# Designing a nanobody against YfiL

The target is YfiL, an uncharacterized protein from Escherichia coli.

Target sequence: MMKKFIAPLLALLVSGCQIDPYTHAPTLTSTDWYDVGMEDAISGSAIKDDDAFSDSQADRGLYLKGYAEGQKKTCQTDFTYARGLSGKSFPASCNNVENASQLHEVWQKGADENASTIRLN

Starting nanobody, numbered sequentially along the chain: QVQLVESGGGLVQPGGSLRLSCAASGFLVEDSLMIWVRQAPGKGPEWIAYIVGDETHIRDDSTKGRFTISRDNAKNTLYLQMTSLKPEDTALYYCARITFTEGVTAYRGPGTQVTVSS

Structure prediction before any mutation:
């Protein structure tokens, strides 16, 4: 029973990546908040208010990490042009990124352009 | 040099299916915003579908779930699968790559003709 805790310690020395918490697959809880942040940024939603995390700094930290990664993926000229072309609003998640002015410009061009402006090179 | 060559068009009866291909060279389709565009006789060009990253979008008001866009990265080729074709789908179909390095620029191929007739 409790007297066998020493044997688990010796098992950990056999393979460094089996029970190591840093090599553990993400739990559903940790993956959920990271994925929620990613999905919010990609969908163009603003960052959630702090109240959404029930005062959990760990949950908020995972959310913000996912959100920042989602911003990197979606706050690019090709994705924002495509949102404009499809009639979607400018993504709120891209309002405060470093190149937001450029992204607004290409989004507007997508919203204003039709296929008749496409030319053969 | 950027080149796009469309193929797979032809004459088809209403209700038929076609798969259009767009073979690309000089760039990777997987890294690009790619668009299918069609132009019917006497009308302006109409964008119909795009793919960027893992996101696809079909312009629902003109195709109503009959078209699918995809790509094969190993062949560097873009596809448009068309089903339940109607006479209104008769047009020249071409693909385009959109770039943003010097403003918004489009590179297109010569197109492939699709004719849907009884």
């Amino acid at each position: 029973m409790m007297k066998k805790f020493i044997a688990p310690l010796l098992a950990l020395l056999v393979s460094g990546c089996q029970i190591d918490p840093y090599t553990h697959a993400p739990t559903l809880t940790s993956t959920d908040w990271y994925d929620v942040g990613m999905e919010d940024a990609i969908s163009g939603s603003a960052i959630k208010d702090d109240d959404a995390f029930s005062d959990s700094q760990a949950d908020r930290g995972l959310y913000l990490k996912g959100y920042a990664e989602g911003q990197k993926k979606t706050c690019q000229t090709d994705f924002t042009y495509a949102r404009g072309l499809s009639g979607k609003s400018f993504p709120a998640s891209c309002n405060n990124v470093e190149n937001a002015s450029q992204l607004h410009e290409v989004w507007q061009k997508g919203a204003d352009e039709n296929a008749s402006t496409i030319r053969l090179n | 040099q950027v080149q796009l060559v469309e193929s797979g068009g032809g004459l088809v009866q209403p209700g038929g299916s076609l798969r259009l291909s767009c073979a690309a060279s000089g760039f990777l389709v997987e890294d690009s915003l790619m668009i299918w565009v069609r132009q019917a006789p006497g009308k302006g060009p109409e964008w119909i579908a795009y793919i960027v990253g893992d996101e696809t979008h079909i312009r629902d008001d003109s195709t109503k779930g009959r078209f699918t866009i995809s790509r094969d990265n190993a062949k560097n080729t873009l596809y448009l699968q068309m089903t339940s074709l109607k006479p209104e789908d008769t047009a020249l179909y071409y693909c385009a790559r959109i770039t943003f390095t010097e403003g918004v620029t489009a590179y297109r191929g010569p197109g492939t003709q699709v004719t849907v007739s009884s």

All structures and binding outcomes here are computed predictions, not measurements.

## CDR1 and its neighbouring loops

Problem 1: Does L33N+Y50N make the binder less sticky toward the target?

Solution: Yes, far less sticky, by prediction. Binder Leu33 starts against target Tyr81, and binder Tyr50 covers target Ala82, Leu85 and Ser86. With both replaced, no reliable binding arrangement emerges. Small, polar asparagines probably cover this largely hydrophobic helix face poorly.

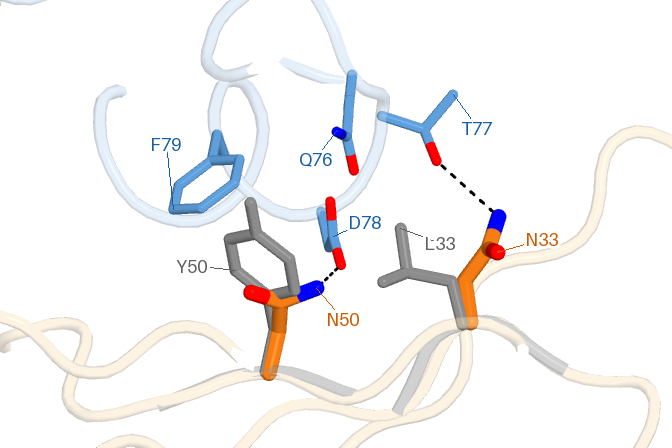
L33N+Y50N near target Gln76 to Phe79, with the old binder overlaid on the new pose (old side chains gray, new ones orange, target residues blue). Here and below, any dashes link polar atoms that lie close in one sampled model; the description keeps to bonds found in a majority of the models.

Problem 2: Does S32N+T105N cost us any binding?

Solution: Yes, much of the predicted binding is lost. Binder Ser32 has no stable contact and Thr105 only grazes target Asn121, yet the mutant's placement becomes uncertain. The contacts don't explain why.

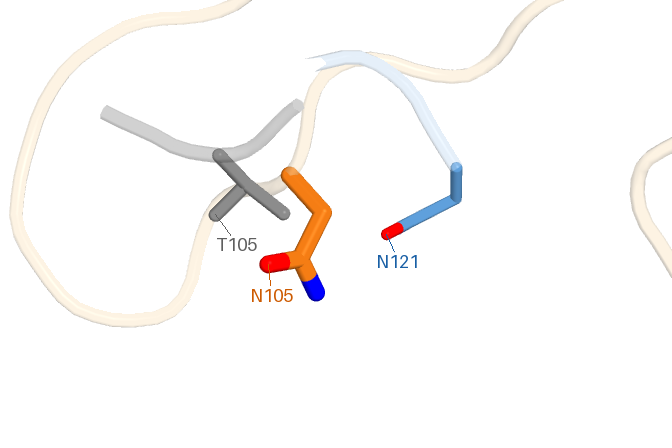
T105N beside target Asn121.

Problem 3: Does T99S impair binding?

Solution: No, predicted binding stays about the same. Neither side chain steadily touches the target, although the binder shifts and picks up contacts with target Ala82, Arg119 and Leu120. The starting design remains the baseline.

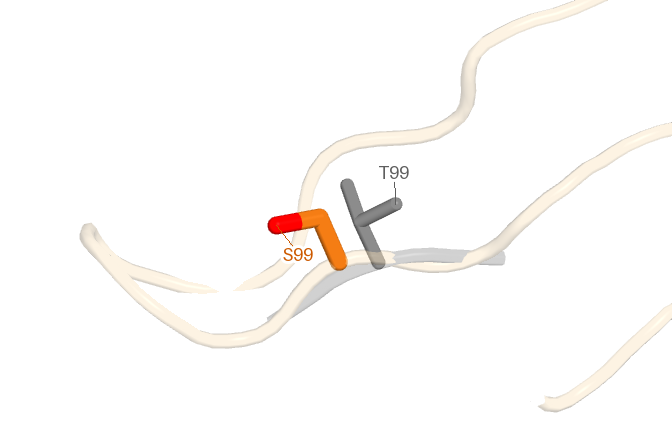
T99S, with no target residue close enough to draw.

Problem 4: Is the binder less sticky with S32R?

Solution: No, it is predicted to be stickier, and S32R joins the baseline. Unlike serine, the long, positive arginine just reaches the target's negative Asp78. Next door, binder Leu33 gains a backbone hydrogen bond to Asp78 and packing against target Ala82, so the benefit may come from seating the loop better.

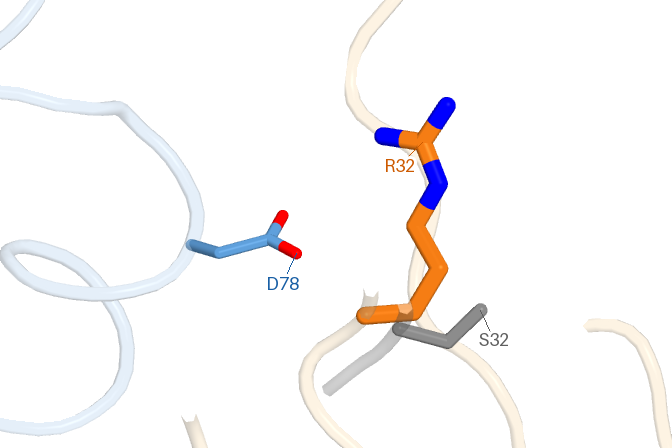
S32R beside target Asp78.

## CDR3, CDR2 and the target's tail

Problem 5: Does T99S+V104E cost anything in binding?

Solution: No, predicted binding rises, and both mutations carry forward. Binder Val104 rests on target Tyr81 and Lys109, whereas Glu104 and Ser99 have no lasting partners. The gains lie elsewhere: binder Arg32 forms a salt bridge with target Asp78, Val37 meets target Ile118, and Trp47 hydrogen-bonds to the backbone of target Glu113. The earlier neutral T99S points toward V104E, but that step used a different baseline.

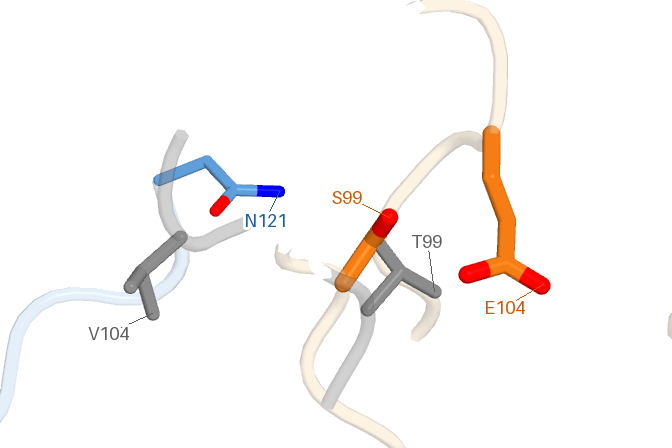
T99S+V104E with target Asn121, the old binder overlaid on the new pose.

Problem 6: Is binding impaired by H57S+A106T?

Solution: No, modelled binding improves, and the pair enters the baseline. Binder Ser57 only brushes target Ser86, where histidine packed, and Thr106 sits against target Leu120 as alanine did. Binder Arg59 gains a hydrogen bond to the backbone of target Ser116, while Trp47 loses its bond to target Glu113 and Ala96 leaves target Leu120. Neither mutation can be credited separately.

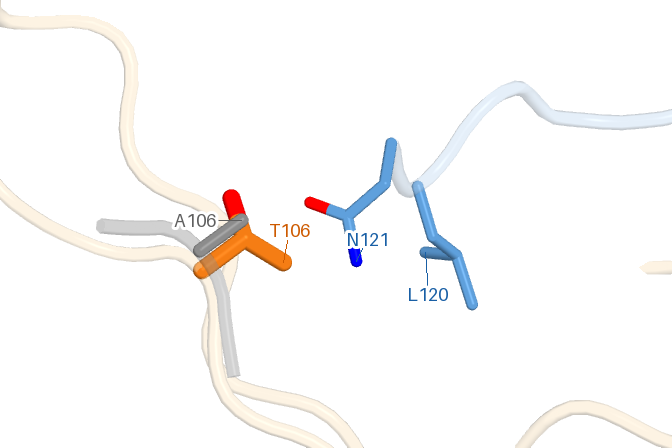
A106T beside target Leu120 and Asn121.

Problem 7: With L33D+R59W, does the binder become less sticky?

Solution: Yes, it is predicted to be far less sticky. Binder Leu33 nestles against target Asp78, Tyr81 and Ala82, while Arg59 bonds to the target backbone at Ala115 and Ser116. The mutant has no dependable pose. Aspartate may repel Asp78, and tryptophan is unlikely to reproduce arginine's hydrogen bonding.

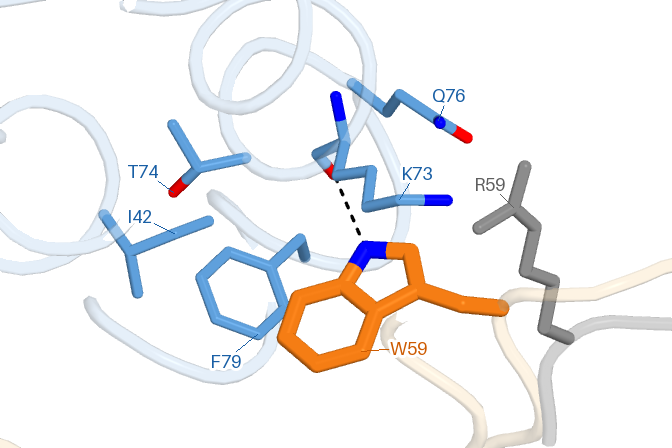
R59W with target Ile42, Lys73, Thr74, Gln76 and Phe79, the old binder overlaid on the new pose.

## Around target Asp78 and Tyr81

Problem 8: Does R32N+S57G cost us binding?

Solution: Yes, predicted binding falls. Neutral Asn32 gives up the binder's salt bridge to target Asp78, and Gly57 loses the light touch on target Ser86. Binder Leu33 also loses its backbone bond to Asp78, and new packing on target Phe79 and Leu120 apparently fails to compensate.

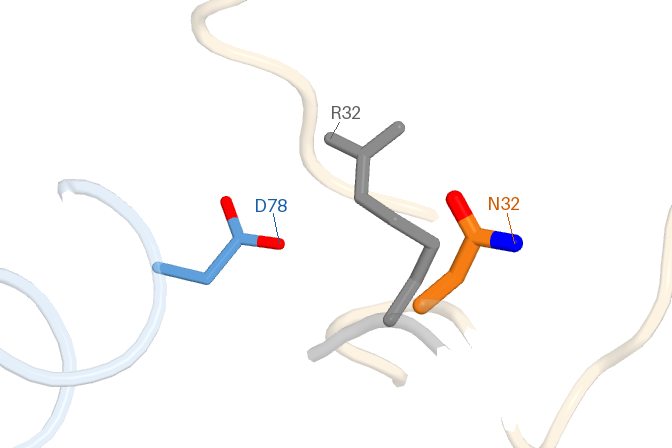
R32N beside target Asp78.

Problem 9: Does R32N+T105K impair binding?

Solution: Yes, severely, in the prediction. Binder position 105 has no steady partner before or after, while the salt bridge and backbone bond to target Asp78 disappear again. Binder Glu30 and Asp31 now engage the target's N-terminus, seemingly a poor exchange.

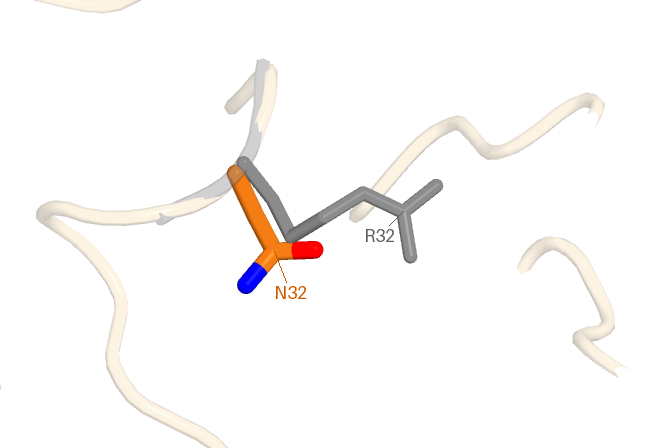
R32N, with the old binder overlaid on the new pose and no target residue close enough to draw.

Problem 10: Is the R59H+I98M variant less sticky?

Solution: Yes, it is computed to be less sticky. Binder Ile98 spans target Tyr81 and Leu120, but Met98 keeps only Tyr81. Binder His59 bonds to the target backbone at Asn114 instead of Ala115 and Ser116, and Thr106 loses target Leu120. Together, the mutations may hold the tail less favorably.

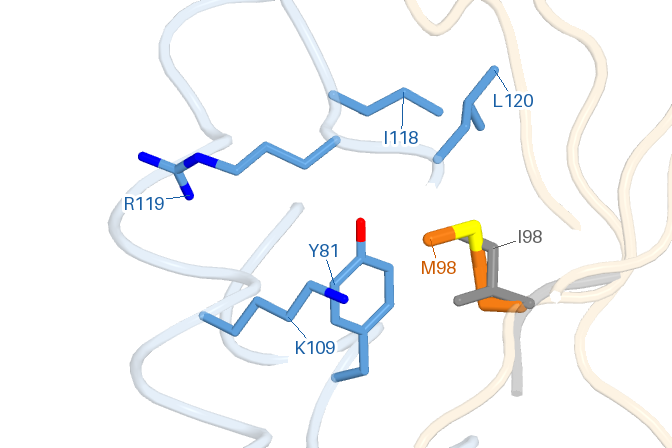
I98M among target Tyr81, Lys109, Ile118, Arg119 and Leu120.

Problem 11: Is there a binding cost to V52F?

Solution: Yes, a large predicted one. Binder Val52 fits against target Asp78 and Phe79, but phenylalanine leaves the complex without a convincing arrangement. Both side chains are hydrophobic, so the ring is probably too bulky for this spot.

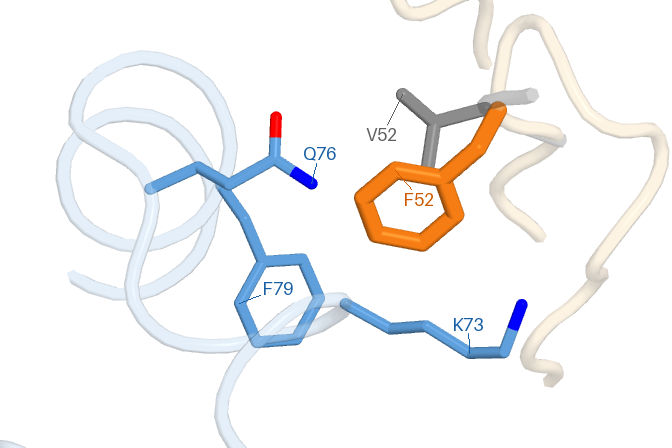
V52F with target Lys73, Gln76 and Phe79, the old binder overlaid on the new pose.

Problem 12: Does R32N alone impair binding?

Solution: Yes, predicted binding is badly impaired. The salt bridge and binder Leu33's backbone bond to target Asp78 vanish, and binder Trp47 loses target Asn114 and Ile118. This step isolates Arg32, suggesting that it steadies the wider interface. The loss is milder when S57G accompanies it, for reasons the contacts leave unclear.

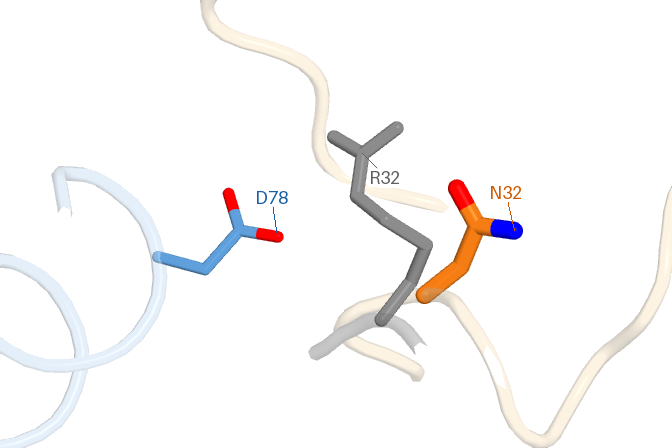
R32N next to target Asp78.

Problem 13: Does R32S+T106A leave the binder less sticky?

Solution: Yes, far less so in the prediction. Both mutations restore starting residues. Binder Ala106 still meets target Leu120, but Ser32 makes no steady contact with target Asp78. The missing salt bridge is the likelier cause, despite a new one between binder Glu55 and target Arg83.

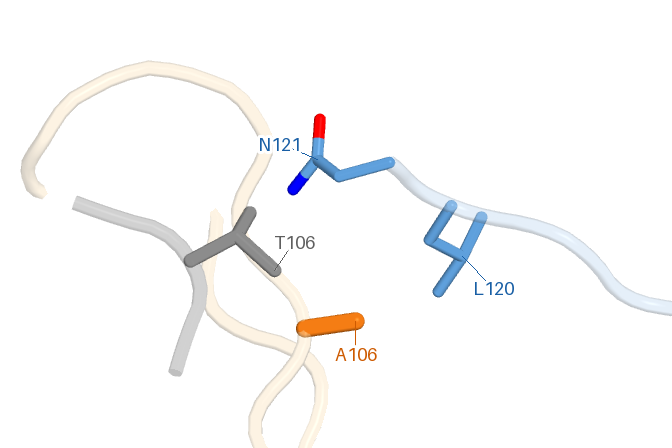
T106A beside target Leu120 and Asn121.

## CDR2 along the target helix

Problem 14: Does L33H+E55F cost us any binding?

Solution: Yes, predicted binding drops sharply. In the baseline, binder Leu33 lies on the helix and Glu55 forms a salt bridge with target Lys88. The mutant cannot be placed reliably. Histidine brings polarity to a packing site and phenylalanine removes a charge, so either could be responsible.

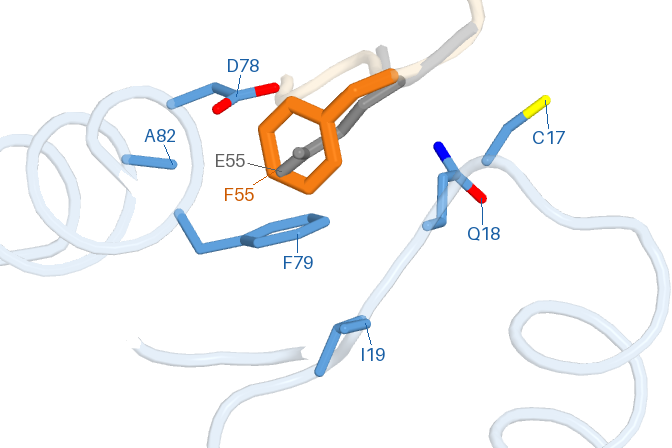
E55F with target Cys17 to Ile19, Asp78, Phe79 and Ala82, the old binder overlaid on the new pose.

Problem 15: Does R32K+V52M impair binding?

Solution: Yes, modelled binding suffers greatly. Binder Lys32 keeps the positive charge but not the bridge to target Asp78. The nanobody docks differently, with Met52 against target Lys73, Thr74 and Phe79. Lysine may lack the necessary geometry, or the longer methionine may displace the binder.

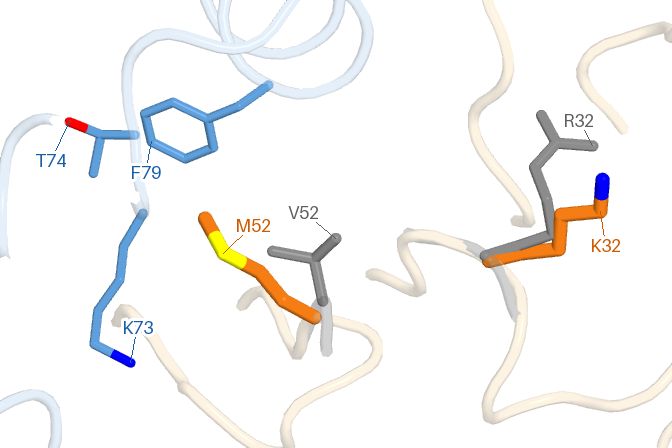
R32K+V52M with target Lys73, Thr74 and Phe79, the old binder overlaid on the new pose.

Problem 16: Is the binder less sticky with R32S+V52I?

Solution: Yes, it is expected to be much less sticky. Binder Ile52 retains valine's contacts with target Asp78 and Phe79, whereas Ser32 loses the salt bridge and binder Leu33 lets go of Asp78. That points toward R32S, though V52I is not tested alone.

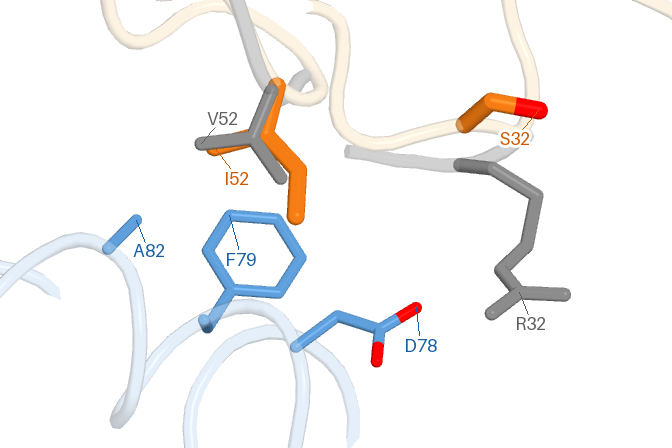
R32S+V52I beside target Asp78, Phe79 and Ala82.

Problem 17: Does Y50L+V52E cost anything in binding?

Solution: Yes, the predicted loss is large, and no trustworthy pose remains. Binder Tyr50 both covers the helix and hydrogen-bonds to target Ser86 and the backbone of Ala82, bonds a leucine side chain cannot make. Glutamate at binder position 52 may also repel target Asp78.

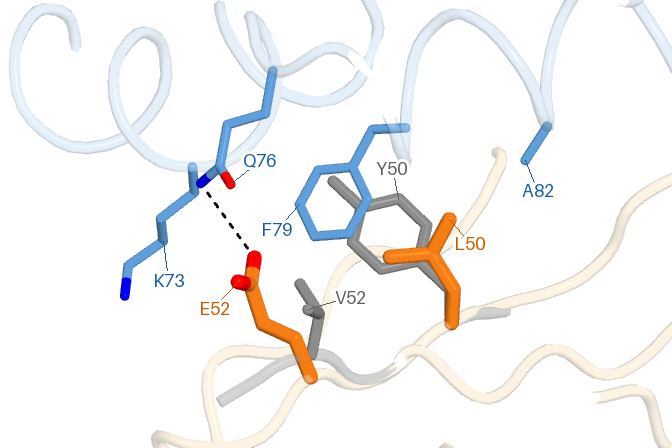
Y50L+V52E with target Lys73, Gln76, Phe79 and Ala82, the old binder overlaid on the new pose.

## The whole interface

The best design is the baseline from step 6, S32R+H57S+T99S+V104E+A106T. Its interface is confidently modelled, and it is predicted to bind far better than the start.

Final sequence: QVQLVESGGGLVQPGGSLRLSCAASGFLVEDRLMIWVRQAPGKGPEWIAYIVGDETSIRDDSTKGRFTISRDNAKNTLYLQMTSLKPEDTALYYCARISFTEGETTYRGPGTQVTVSS

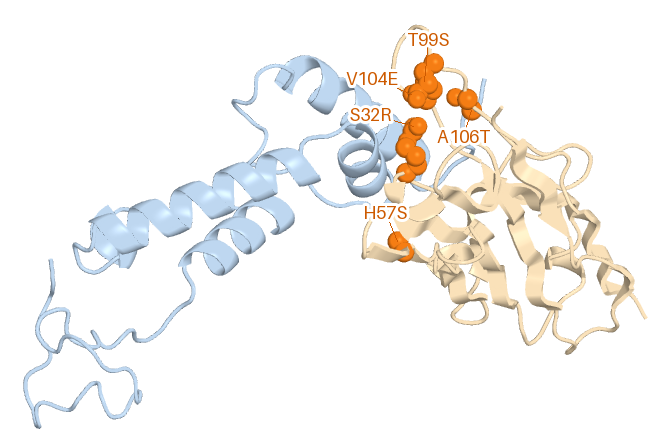
The final complex, with the target pale blue, the binder pale orange and the mutated side chains as orange spheres.

The predictions favor a binder that holds both YfiL's helix, from Thr77 to Ser86, and its C-terminal tail. At target Asp78, they favor arginine at binder position 32, supported by Leu33's backbone bond. Along the helix, they favor hydrophobic binder residues (Leu33, Ile98 and Phe100), a compact Val52, and Tyr50 for both packing and hydrogen bonding. Binder Glu55 adds a charge pair with target Lys88.

At the tail, binder Val37, Pro45 and Trp47 surround target Ile118, while binder Tyr94, Ile98 and Thr106 meet target Leu120. Binder Arg59 supplies hydrogen bonds to the tail's backbone.

The clearest predicted changes to avoid are giving up the binder's Arg32 and putting a bulky ring at position 52. Paired mutations also argue, less directly, against polar residues at 33, an acid at 52, and replacing Tyr50 or Arg59.